The target is the ethanolamine utilization microcompartment shell protein EutS from Leifsonia.

Target sequence: MTHTKSLPPVEDWWPHLDIPAKQWFVAHLEGAIPANILAEITTICDMASAPSSGDVFLTPAERSFIATQIEFVD

Starting binder sequence: MSLEEAKEKFINIILEEIEEAKKKGSSMKKSFLRAFKLMNEYIEKVKKAKSLKEALKIIKKANFELFLEPGVSVSFTRKMADLIEEIRRELAQ

Predicted starting complex, target first:
């Protein structure tokens, strides 16, 4: 499967991310995903090609999922 | 829902995740070891909770810490979020 601007389902990669990568997402819900984190996701999901032609962002659904967990902590 | 019911649901969600982790490959099992330790620590804390409000605080903290831990499924996180909302609704009534 090939992606240029979207990620596989969050279920496929979130559990495999290391803590610093998860912390980055918690702190930067709307930011362009750094290349090193994209590479980690690409490796986790065994993607045929990296989504590297432009900036990659979390979808609204992915942002909402993460934001919900952050909201609980306050 | 009662305090004891909330404790039981929390513990059951954790036990289900531990059982699912046993079915996964060795790489995921290694990632899960720290999460497993945290899960056991939070089970003991929730057992000592004396009120639904106290249990909710413990469960919310556990959910976020485990959300960051490698090896913990999104299914687990969603089930915990549902439980948290159920407790919040009970306290709001």
């Amino acid at each position: 499967m090939t992606h240029t601007k979207s990620l596989p389902p969050v279920e496929d990669w979130w559990p495999h991310l290391d803590i610093p990568a998860k912390q980055w997402f918690v702190a930067h819900l709307e930011g362009a995903i750094p290349a090193n984190i994209l590479a980690e996701i690409t490796t986790i999901c065994d993607m045929a090609s990296a989504p590297s032609s432009g900036d990659v962002f979390l979808t609204p659904a992915e942002r909402s999922f993460i934001a919900t967990q952050i909201e609980f902590v306050d | 829902m009662s305090l004891e019911e909330a404790k039981e649901k929390f513990i059951n969600i954790i036990l289900e995740e531990i059982e699912e982790a046993k079915k996964k490959g060795s790489s995921m099992k290694k990632s899960f070891l720290r999460a497993f330790k945290l899960m056991n620590e939070y089970i003991e804390k929730v057992k000592k909770a004396k009120s639904l409000k106290e249990a909710l605080k413990i469960i919310k903290k556990a959910n976020f810490e485990l959300f960051l831990e490698p090896g913990v499924s999104v299914s687990f996180t969603r089930k915990m979020a549902d439980l948290i909302e159920e407790i919040r609704r009970e306290l709001a009534q």

All structures and binding outcomes here are computational estimates, and none has been measured.

## Step 1: Leu68, Val72, Arg78 and Ile84

Leu68Phe + Val72Arg + Arg78Tyr + Ile84Val scores far below the starting design, the incumbent, and yields no reliable complex. In the incumbent, Leu68 on helix 3 rests against target Lys22, and loop residue Val72 grazes target Pro15. On helix 4, Arg78 forms a salt bridge with target Glu11, and Ile84 touches target Phe72. Tyrosine cannot supply that salt bridge, but no single mutation can be blamed.

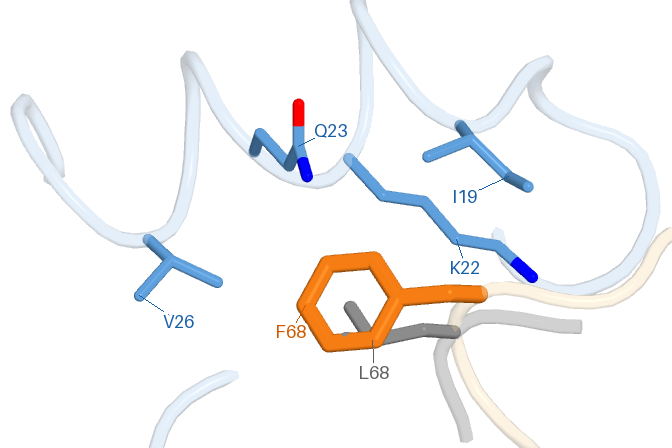
Leu68Phe near target Ile19, Lys22, Gln23 and Val26, with the old side chain in gray, the new one in orange and target residues in blue. Only one of the repeated predictions is pictured each time, with dashes for its possible hydrogen bonds; the text goes by what most predictions agree on, which may be fewer bonds.

## Step 2: Phe67

Phe67Ile is predicted to bind much more weakly. Binder Phe67, on helix 3, sits against target Trp14, Phe65, Ile66 and Gln69, while its backbone hydrogen-bonds to target Trp14 and Lys22. With isoleucine, the binder has no dependable placement. A short, branched side chain probably cannot fill the space of the flat ring, even though it is hydrophobic.

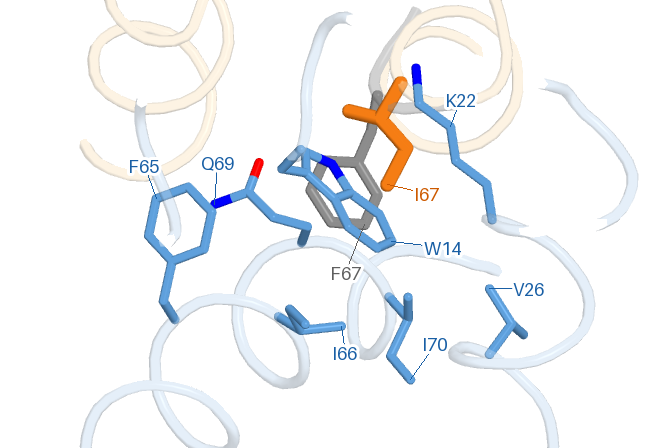
Phe67Ile with target Trp14, Lys22, Phe65, Ile66 and Gln69.

## Step 3: Phe67

Phe67Asn is expected to hurt badly, and the docking is again uncertain. Asparagine puts a small polar amide into a largely nonpolar site. Taken with isoleucine, this suggests that the site needs the size and shape of the ring.

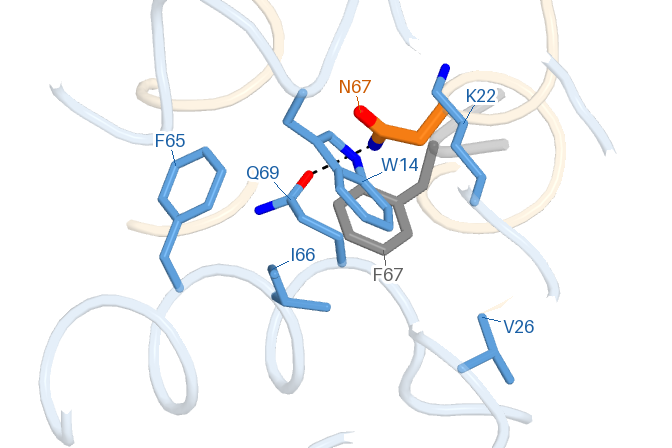
Phe67Asn among target Trp14, Val26, Phe65 and Ile66.

## Step 4: Phe67, Val74, Thr77 and Ile84

Phe67Leu + Val74Leu + Thr77Trp + Ile84Thr falls far below the incumbent, with no trustworthy binding mode. Besides removing the Phe67 ring, it enlarges two helix 4 residues: Val74, which nestles among target Val10, Glu11, Trp14 and Phe65, and Thr77, which meets target Phe65 and Gln69. Threonine also makes binder position 84 more polar. Lost packing and crowding are both plausible causes.

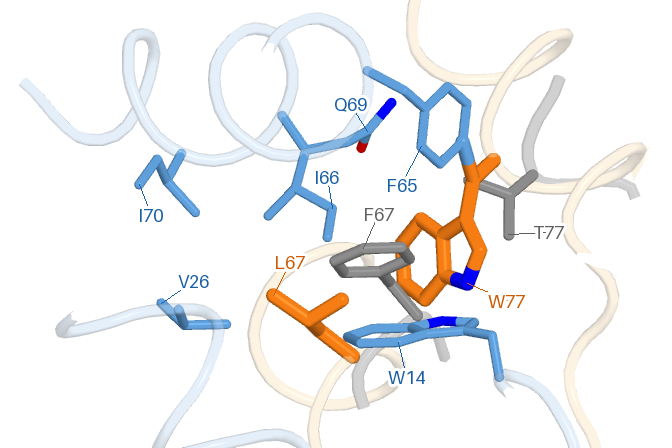
Phe67Leu and Thr77Trp beside target Trp14, Phe65, Ile66 and Gln69.

## Step 5: Glu69

Glu69Asp is predicted to bind more weakly. This binder loop residue hydrogen-bonds to target Lys22 through its backbone, and aspartate keeps that bond. Other contacts disappear: binder Met28 leaves target His16, binder Leu68 stops packing against target Lys22, and binder Lys60 loses its hydrogen bond to the backbone of target Phe72. The charge is unchanged, so the shorter side chain may be altering how the loop sits.

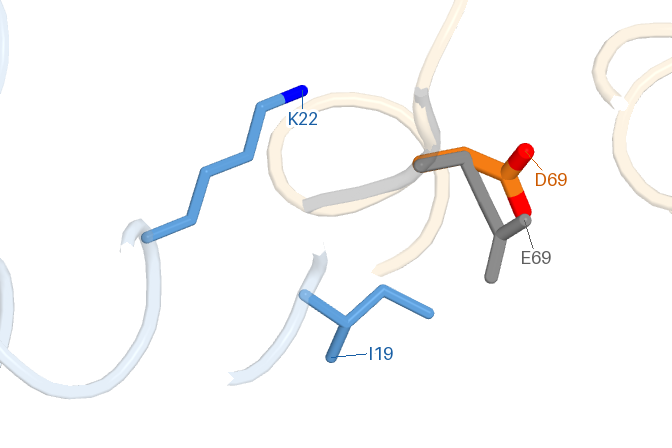
Glu69Asp next to target Ile19 and Lys22.

## Step 6: Arg34, Glu69, Val74 and Ile84

Arg34Tyr + Glu69Asp + Val74Leu + Ile84Met is expected to hurt greatly, and no convincing complex emerges. Binder Arg34, on helix 2, only brushes target Ile19. Glu69Asp is already unfavorable alone, while leucine adds bulk near target Trp14 and methionine changes the shape offered to target Phe72. Their separate effects are unresolved.

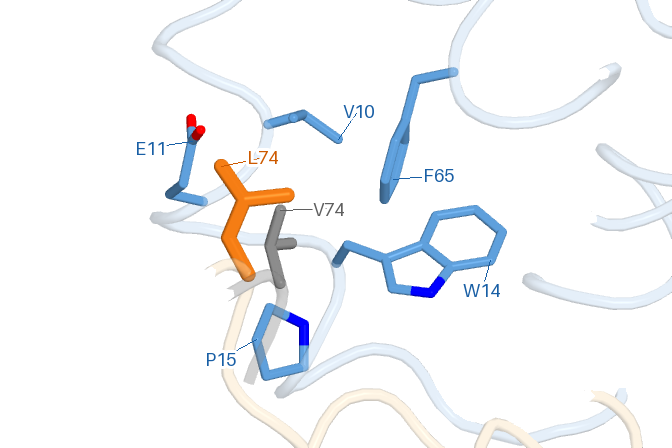
Val74Leu, overlaid on the earlier design's pose, with target Val10, Glu11, Trp14 and Phe65.

## Step 7: Val74

Val74Tyr scores far below the incumbent. Tyrosine still reaches target Val10, Glu11 and Phe65, but loses valine's contact with target Trp14. Nearby, binder Arg78 loses both its salt bridge to target Glu11 and its packing against target Phe65, and binder Phe64 separates from target Gln69. The ring appears too large for this spot and may displace its neighbors.

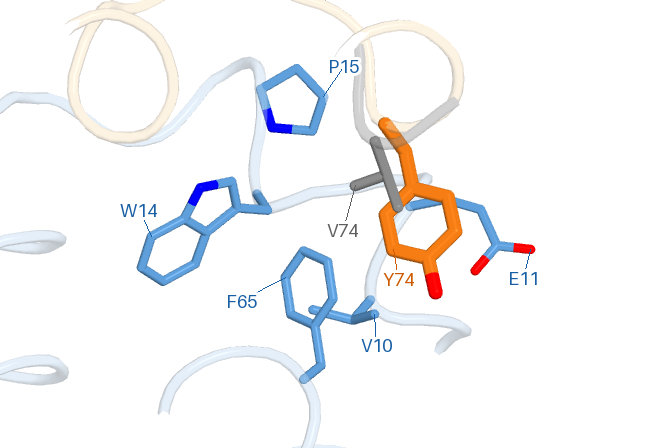
Val74Tyr facing target Val10, Glu11, Trp14, Pro15 and Phe65.

## Step 8: Glu69

Glu69Gln scores about level with the incumbent and is not kept. Glutamine preserves the backbone hydrogen bond to target Lys22, although neighboring binder Leu68 loses its own. Since removing the charge is tolerated and shortening to aspartate is not, length seems to matter more than charge here.

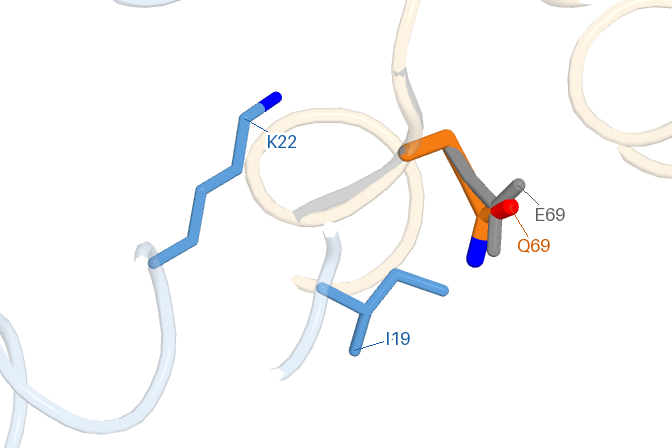
Glu69Gln alongside target Ile19 and Lys22.

## Step 9: Arg34, Lys60, Glu69 and Ala81

Arg34Lys + Lys60Glu + Glu69Asp + Ala81Ser is predicted to bind far more weakly, leaving the binder's position unresolved. In the incumbent, Lys60 on helix 3 and Ala81 on helix 4 both touch target Phe72. Reversing the lysine's charge near the target's acidic tail could be costly, as could adding a hydroxyl beside the ring. The unfavorable Glu69Asp further clouds the cause.

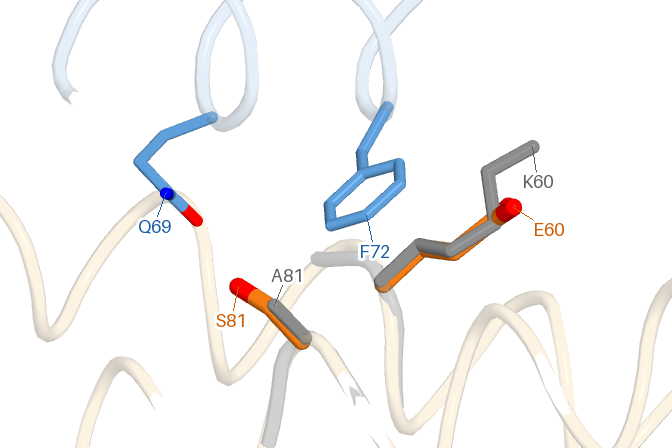
Ala81Ser and Lys60Glu, superimposed on the earlier design's pose, near target Gln69 and Phe72.

## Step 10: Arg78

Arg78Met is expected to hurt. Arginine pairs with target Glu11 and lies against target Phe65, whereas methionine has no charge to pair and only skims the ring. Binder Thr77 also loses target Phe65, and binder Phe64 loses target Gln69 and Ile70. A long nonpolar chain is apparently an incomplete substitute for one with a positive tip.

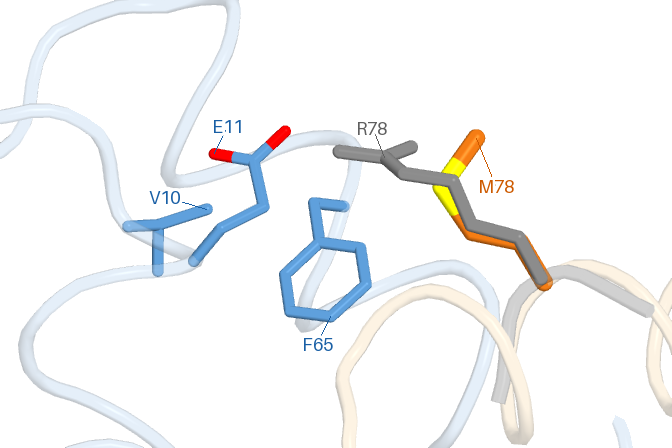
Arg78Met with target Val10, Glu11 and Phe65.

## Step 11: Asn63, Phe67, Pro70 and Arg78

Asn63Gln + Phe67Trp + Pro70Ala + Arg78His scores far below the incumbent and gives no credible docked structure. The mutations lengthen binder Asn63, which hydrogen-bonds to target Gln69, and enlarge the ring at binder position 67. They also remove the loop proline that meets target Ile19 and the arginine that pairs with target Glu11. With so much altered, tryptophan cannot be judged separately.

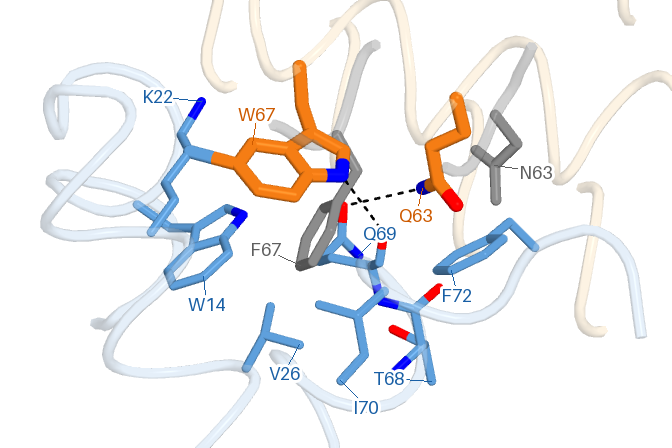
Phe67Trp and Asn63Gln near target Trp14, Lys22, Gln69 and Phe72.

## Step 12: Thr77

Thr77Asp is predicted to bind more tightly and becomes the incumbent. Threonine packs against target Phe65 and Gln69; aspartate keeps the Phe65 contact and makes a backbone hydrogen bond to target Gln69. The gain comes despite binder Met28 leaving target His16, binder Phe64 leaving target Gln69, and binder Leu68 losing its hydrogen bond to target Lys22. Helix 4 may seat better, though the contacts show no direct role for the new negative charge.

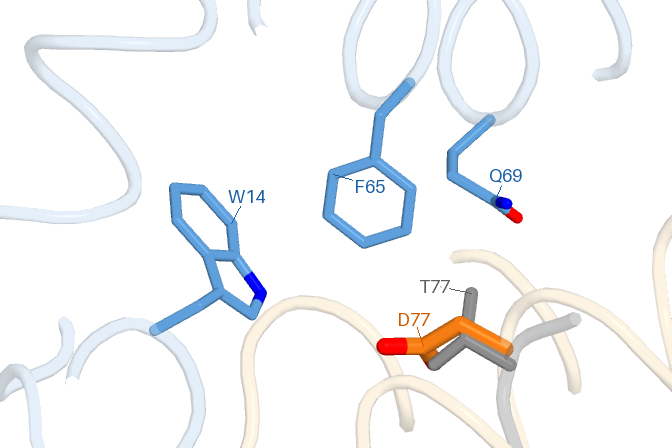
Thr77Asp beside target Trp14, Phe65 and Gln69.

## Step 13: Arg34, Glu69, Asp77 and Ile84

Arg34Lys + Glu69Leu + Asp77Glu + Ile84Val is expected to hurt severely, and the complex is poorly defined. Glutamate retains the charge at binder position 77 but needs more room beside target Phe65 and Gln69. Leucine makes the binder loop more hydrophobic, and valine offers less surface to target Phe72. Any of these might contribute, so Asp77 stays.

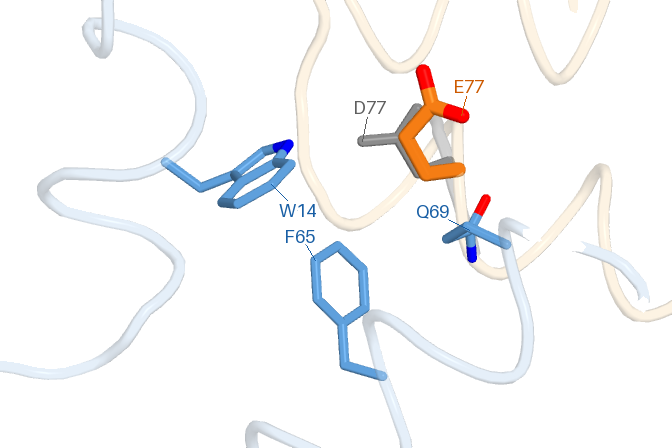
Asp77Glu against target Trp14, Phe65 and Gln69.

## Step 14: Ile13, Phe32, Phe36 and Glu69

Ile13Leu + Phe32Asn + Phe36Glu + Glu69Gln scores above the incumbent and replaces it, carrying Asp77 forward. Binder positions 13 on helix 1 and 32 and 36 on helix 2 make no lasting target contact before or after. Binder Gln69 keeps the backbone bond to target Lys22. Elsewhere, binder Met28 regains target His16, and binder Lys60 gains a salt bridge with target Asp74.

Glu69Gln alone was neutral in an earlier background, so an indirect shift in the binder's helices is plausible, but no one mutation earns the credit.

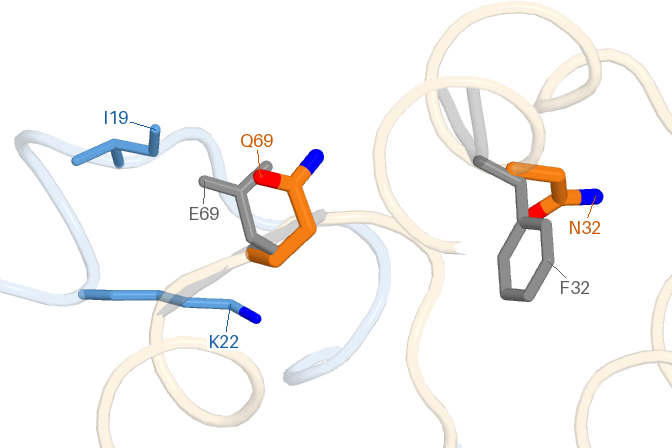
Glu69Gln and Phe32Asn, shown with target Ile19 and Lys22.

## Step 15: Asn63

Asn63Thr leaves predicted binding essentially unchanged, and the incumbent stands. Threonine trades the hydrogen bond to target Gln69 for contact with target Phe72. Binder Phe64 picks up target Val26, while binder Glu85 and Arg88 lose target Phe72. These exchanges seem to balance, suggesting that the asparagine's hydrogen bond is replaceable.

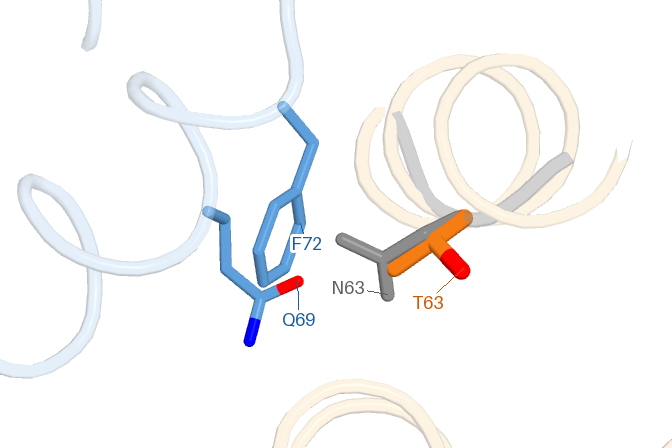
Asn63Thr near target Gln69 and Phe72.

## Step 16: Pro70

Pro70Glu is predicted to bind much more weakly, with no reliable orientation on the target. In the incumbent, this loop proline lies against target Asp18 and Ile19. Glutamate frees the backbone and brings a negative charge near target Asp18. Either change could disturb a loop whose backbone hydrogen-bonds to the target.

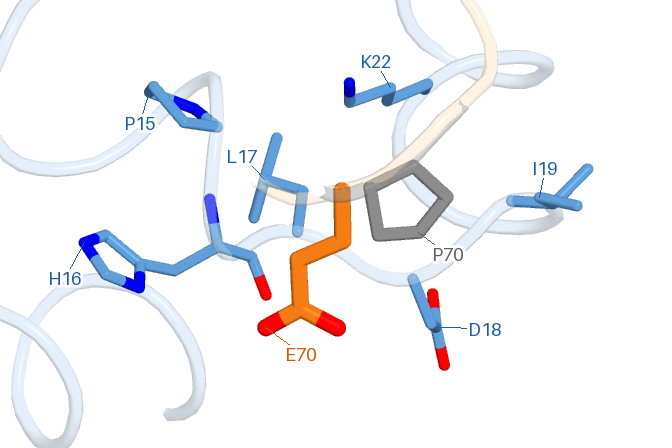
Pro70Glu, placed on the earlier design's pose, with target Pro15, Asp18, Ile19 and Lys22.

## Step 17: Lys60

Lys60Phe scores below the incumbent. Phenylalanine still touches target Phe72 but cannot form lysine's salt bridge with target Asp74. Binder Ala81, Ile84 and Glu85 all lose target Phe72 as well. The added ring may draw that residue away from helix 4, costing packing along with the charge pair.

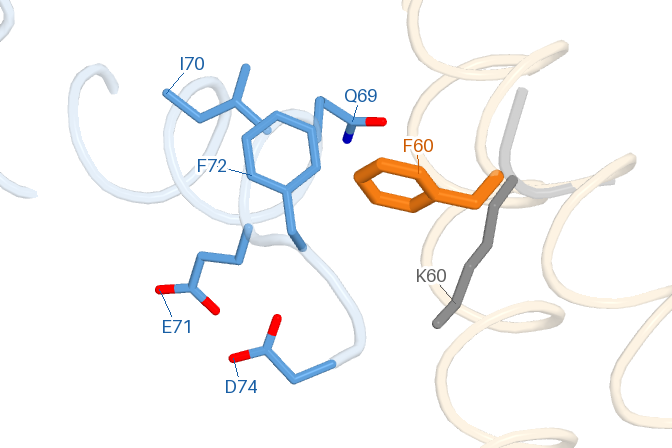
Lys60Phe by target Glu71, Phe72 and Asp74.

## Step 18: Phe67, Pro70, Ala81 and Arg88

Phe67Tyr + Pro70Arg + Ala81Pro + Arg88Tyr is expected to hurt heavily, and its docking cannot be trusted. Tyrosine adds a hydroxyl near target Trp14 and Phe65, and the binder loop loses its proline. A new proline risks kinking helix 4, where Ala81 and Arg88 contact target Phe72. These liabilities cannot be separated.

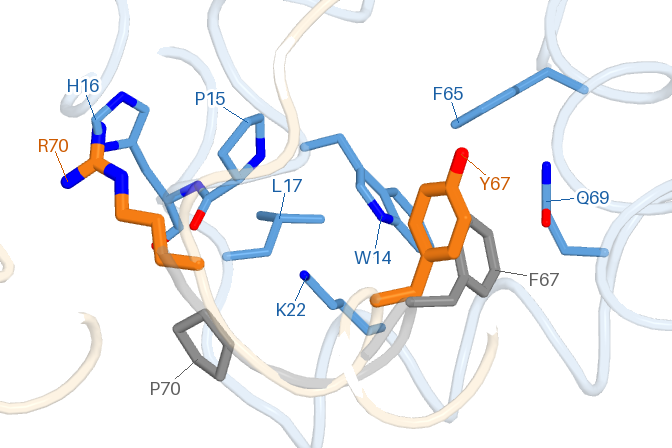
Phe67Tyr and Pro70Arg, overlaid on the earlier design's pose, near target Trp14, Pro15, Lys22 and Phe65.

## Step 19: Pro70, Ser73, Asp77 and Glu85

Pro70Tyr + Ser73Ala + Asp77Asn + Glu85Arg scores far below the incumbent, without a well-defined complex. Binder Ser73 only grazes target Pro15, whereas Asp77 meets target Phe65 and Gln69, and Glu85 meets target Phe72. Losing the loop proline is a reasonable suspect given step 16, but the charge changes on helix 4 may also matter.

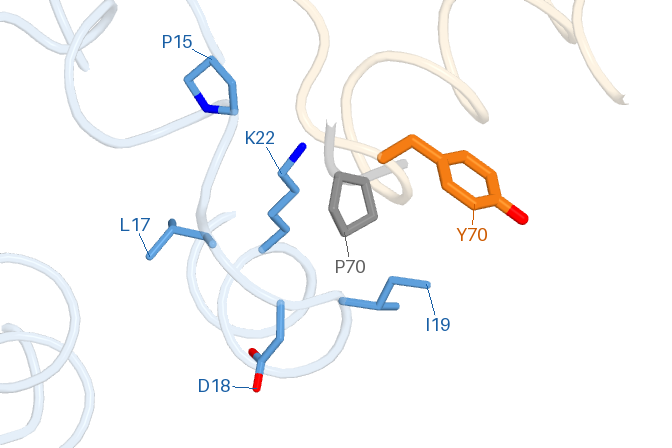
Pro70Tyr, set onto the earlier design's pose, with target Pro15, Asp18, Ile19 and Lys22.

## The resulting design

The best design is the incumbent from step 14, carrying Ile13Leu + Phe32Asn + Phe36Glu + Glu69Gln + Thr77Asp. It is predicted to bind much more tightly than the start, with a confidently modelled interface.

Final binder sequence: MSLEEAKEKFINLILEEIEEAKKKGSSMKKSNLRAEKLMNEYIEKVKKAKSLKEALKIIKKANFELFLQPGVSVSFDRKMADLIEEIRRELAQ

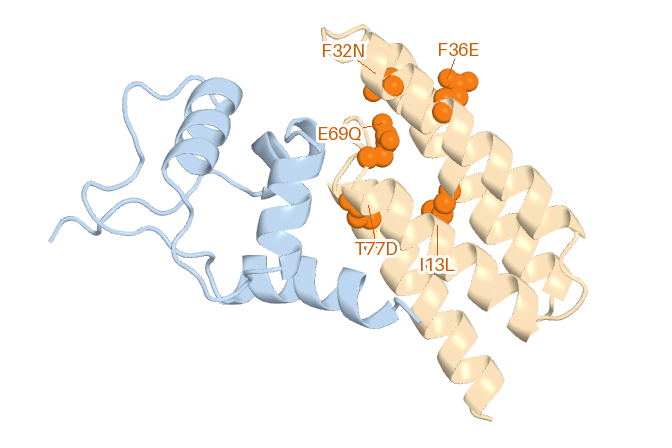
The whole final complex, with the target in pale blue, the binder in pale orange and side chains that differ from the start as orange spheres.

## What this target wants

The predictions favor closely fitted side chains around target Trp14 and Phe65: phenylalanine at binder position 67 and a compact valine at 74. Aspartate is preferred over threonine at binder position 77, near target Gln69. Positive residues suit the flanks, with binder Arg78 pairing with target Glu11 and binder Lys60 with target Asp74.

In the binder loop, the predictions favor glutamine or glutamate at 69 and proline at 70. This stretch presents backbone hydrogen bonds to target Lys22 and, through binder Gly71, to target Pro15. Target Phe72 rests against binder Lys60, Ala81, Ile84, Glu85 and Arg88, although the last four are never varied alone. Binder position 63 accepts asparagine or threonine, and mutations away from the interface may help indirectly.

The clearest things to avoid in the binder are isoleucine or asparagine at 67, a large ring at 74, glutamate at 70, aspartate at 69, and nonpolar replacements for Lys60 or Arg78. Every variant that changes several target-contacting residues together is also predicted to bind far more weakly.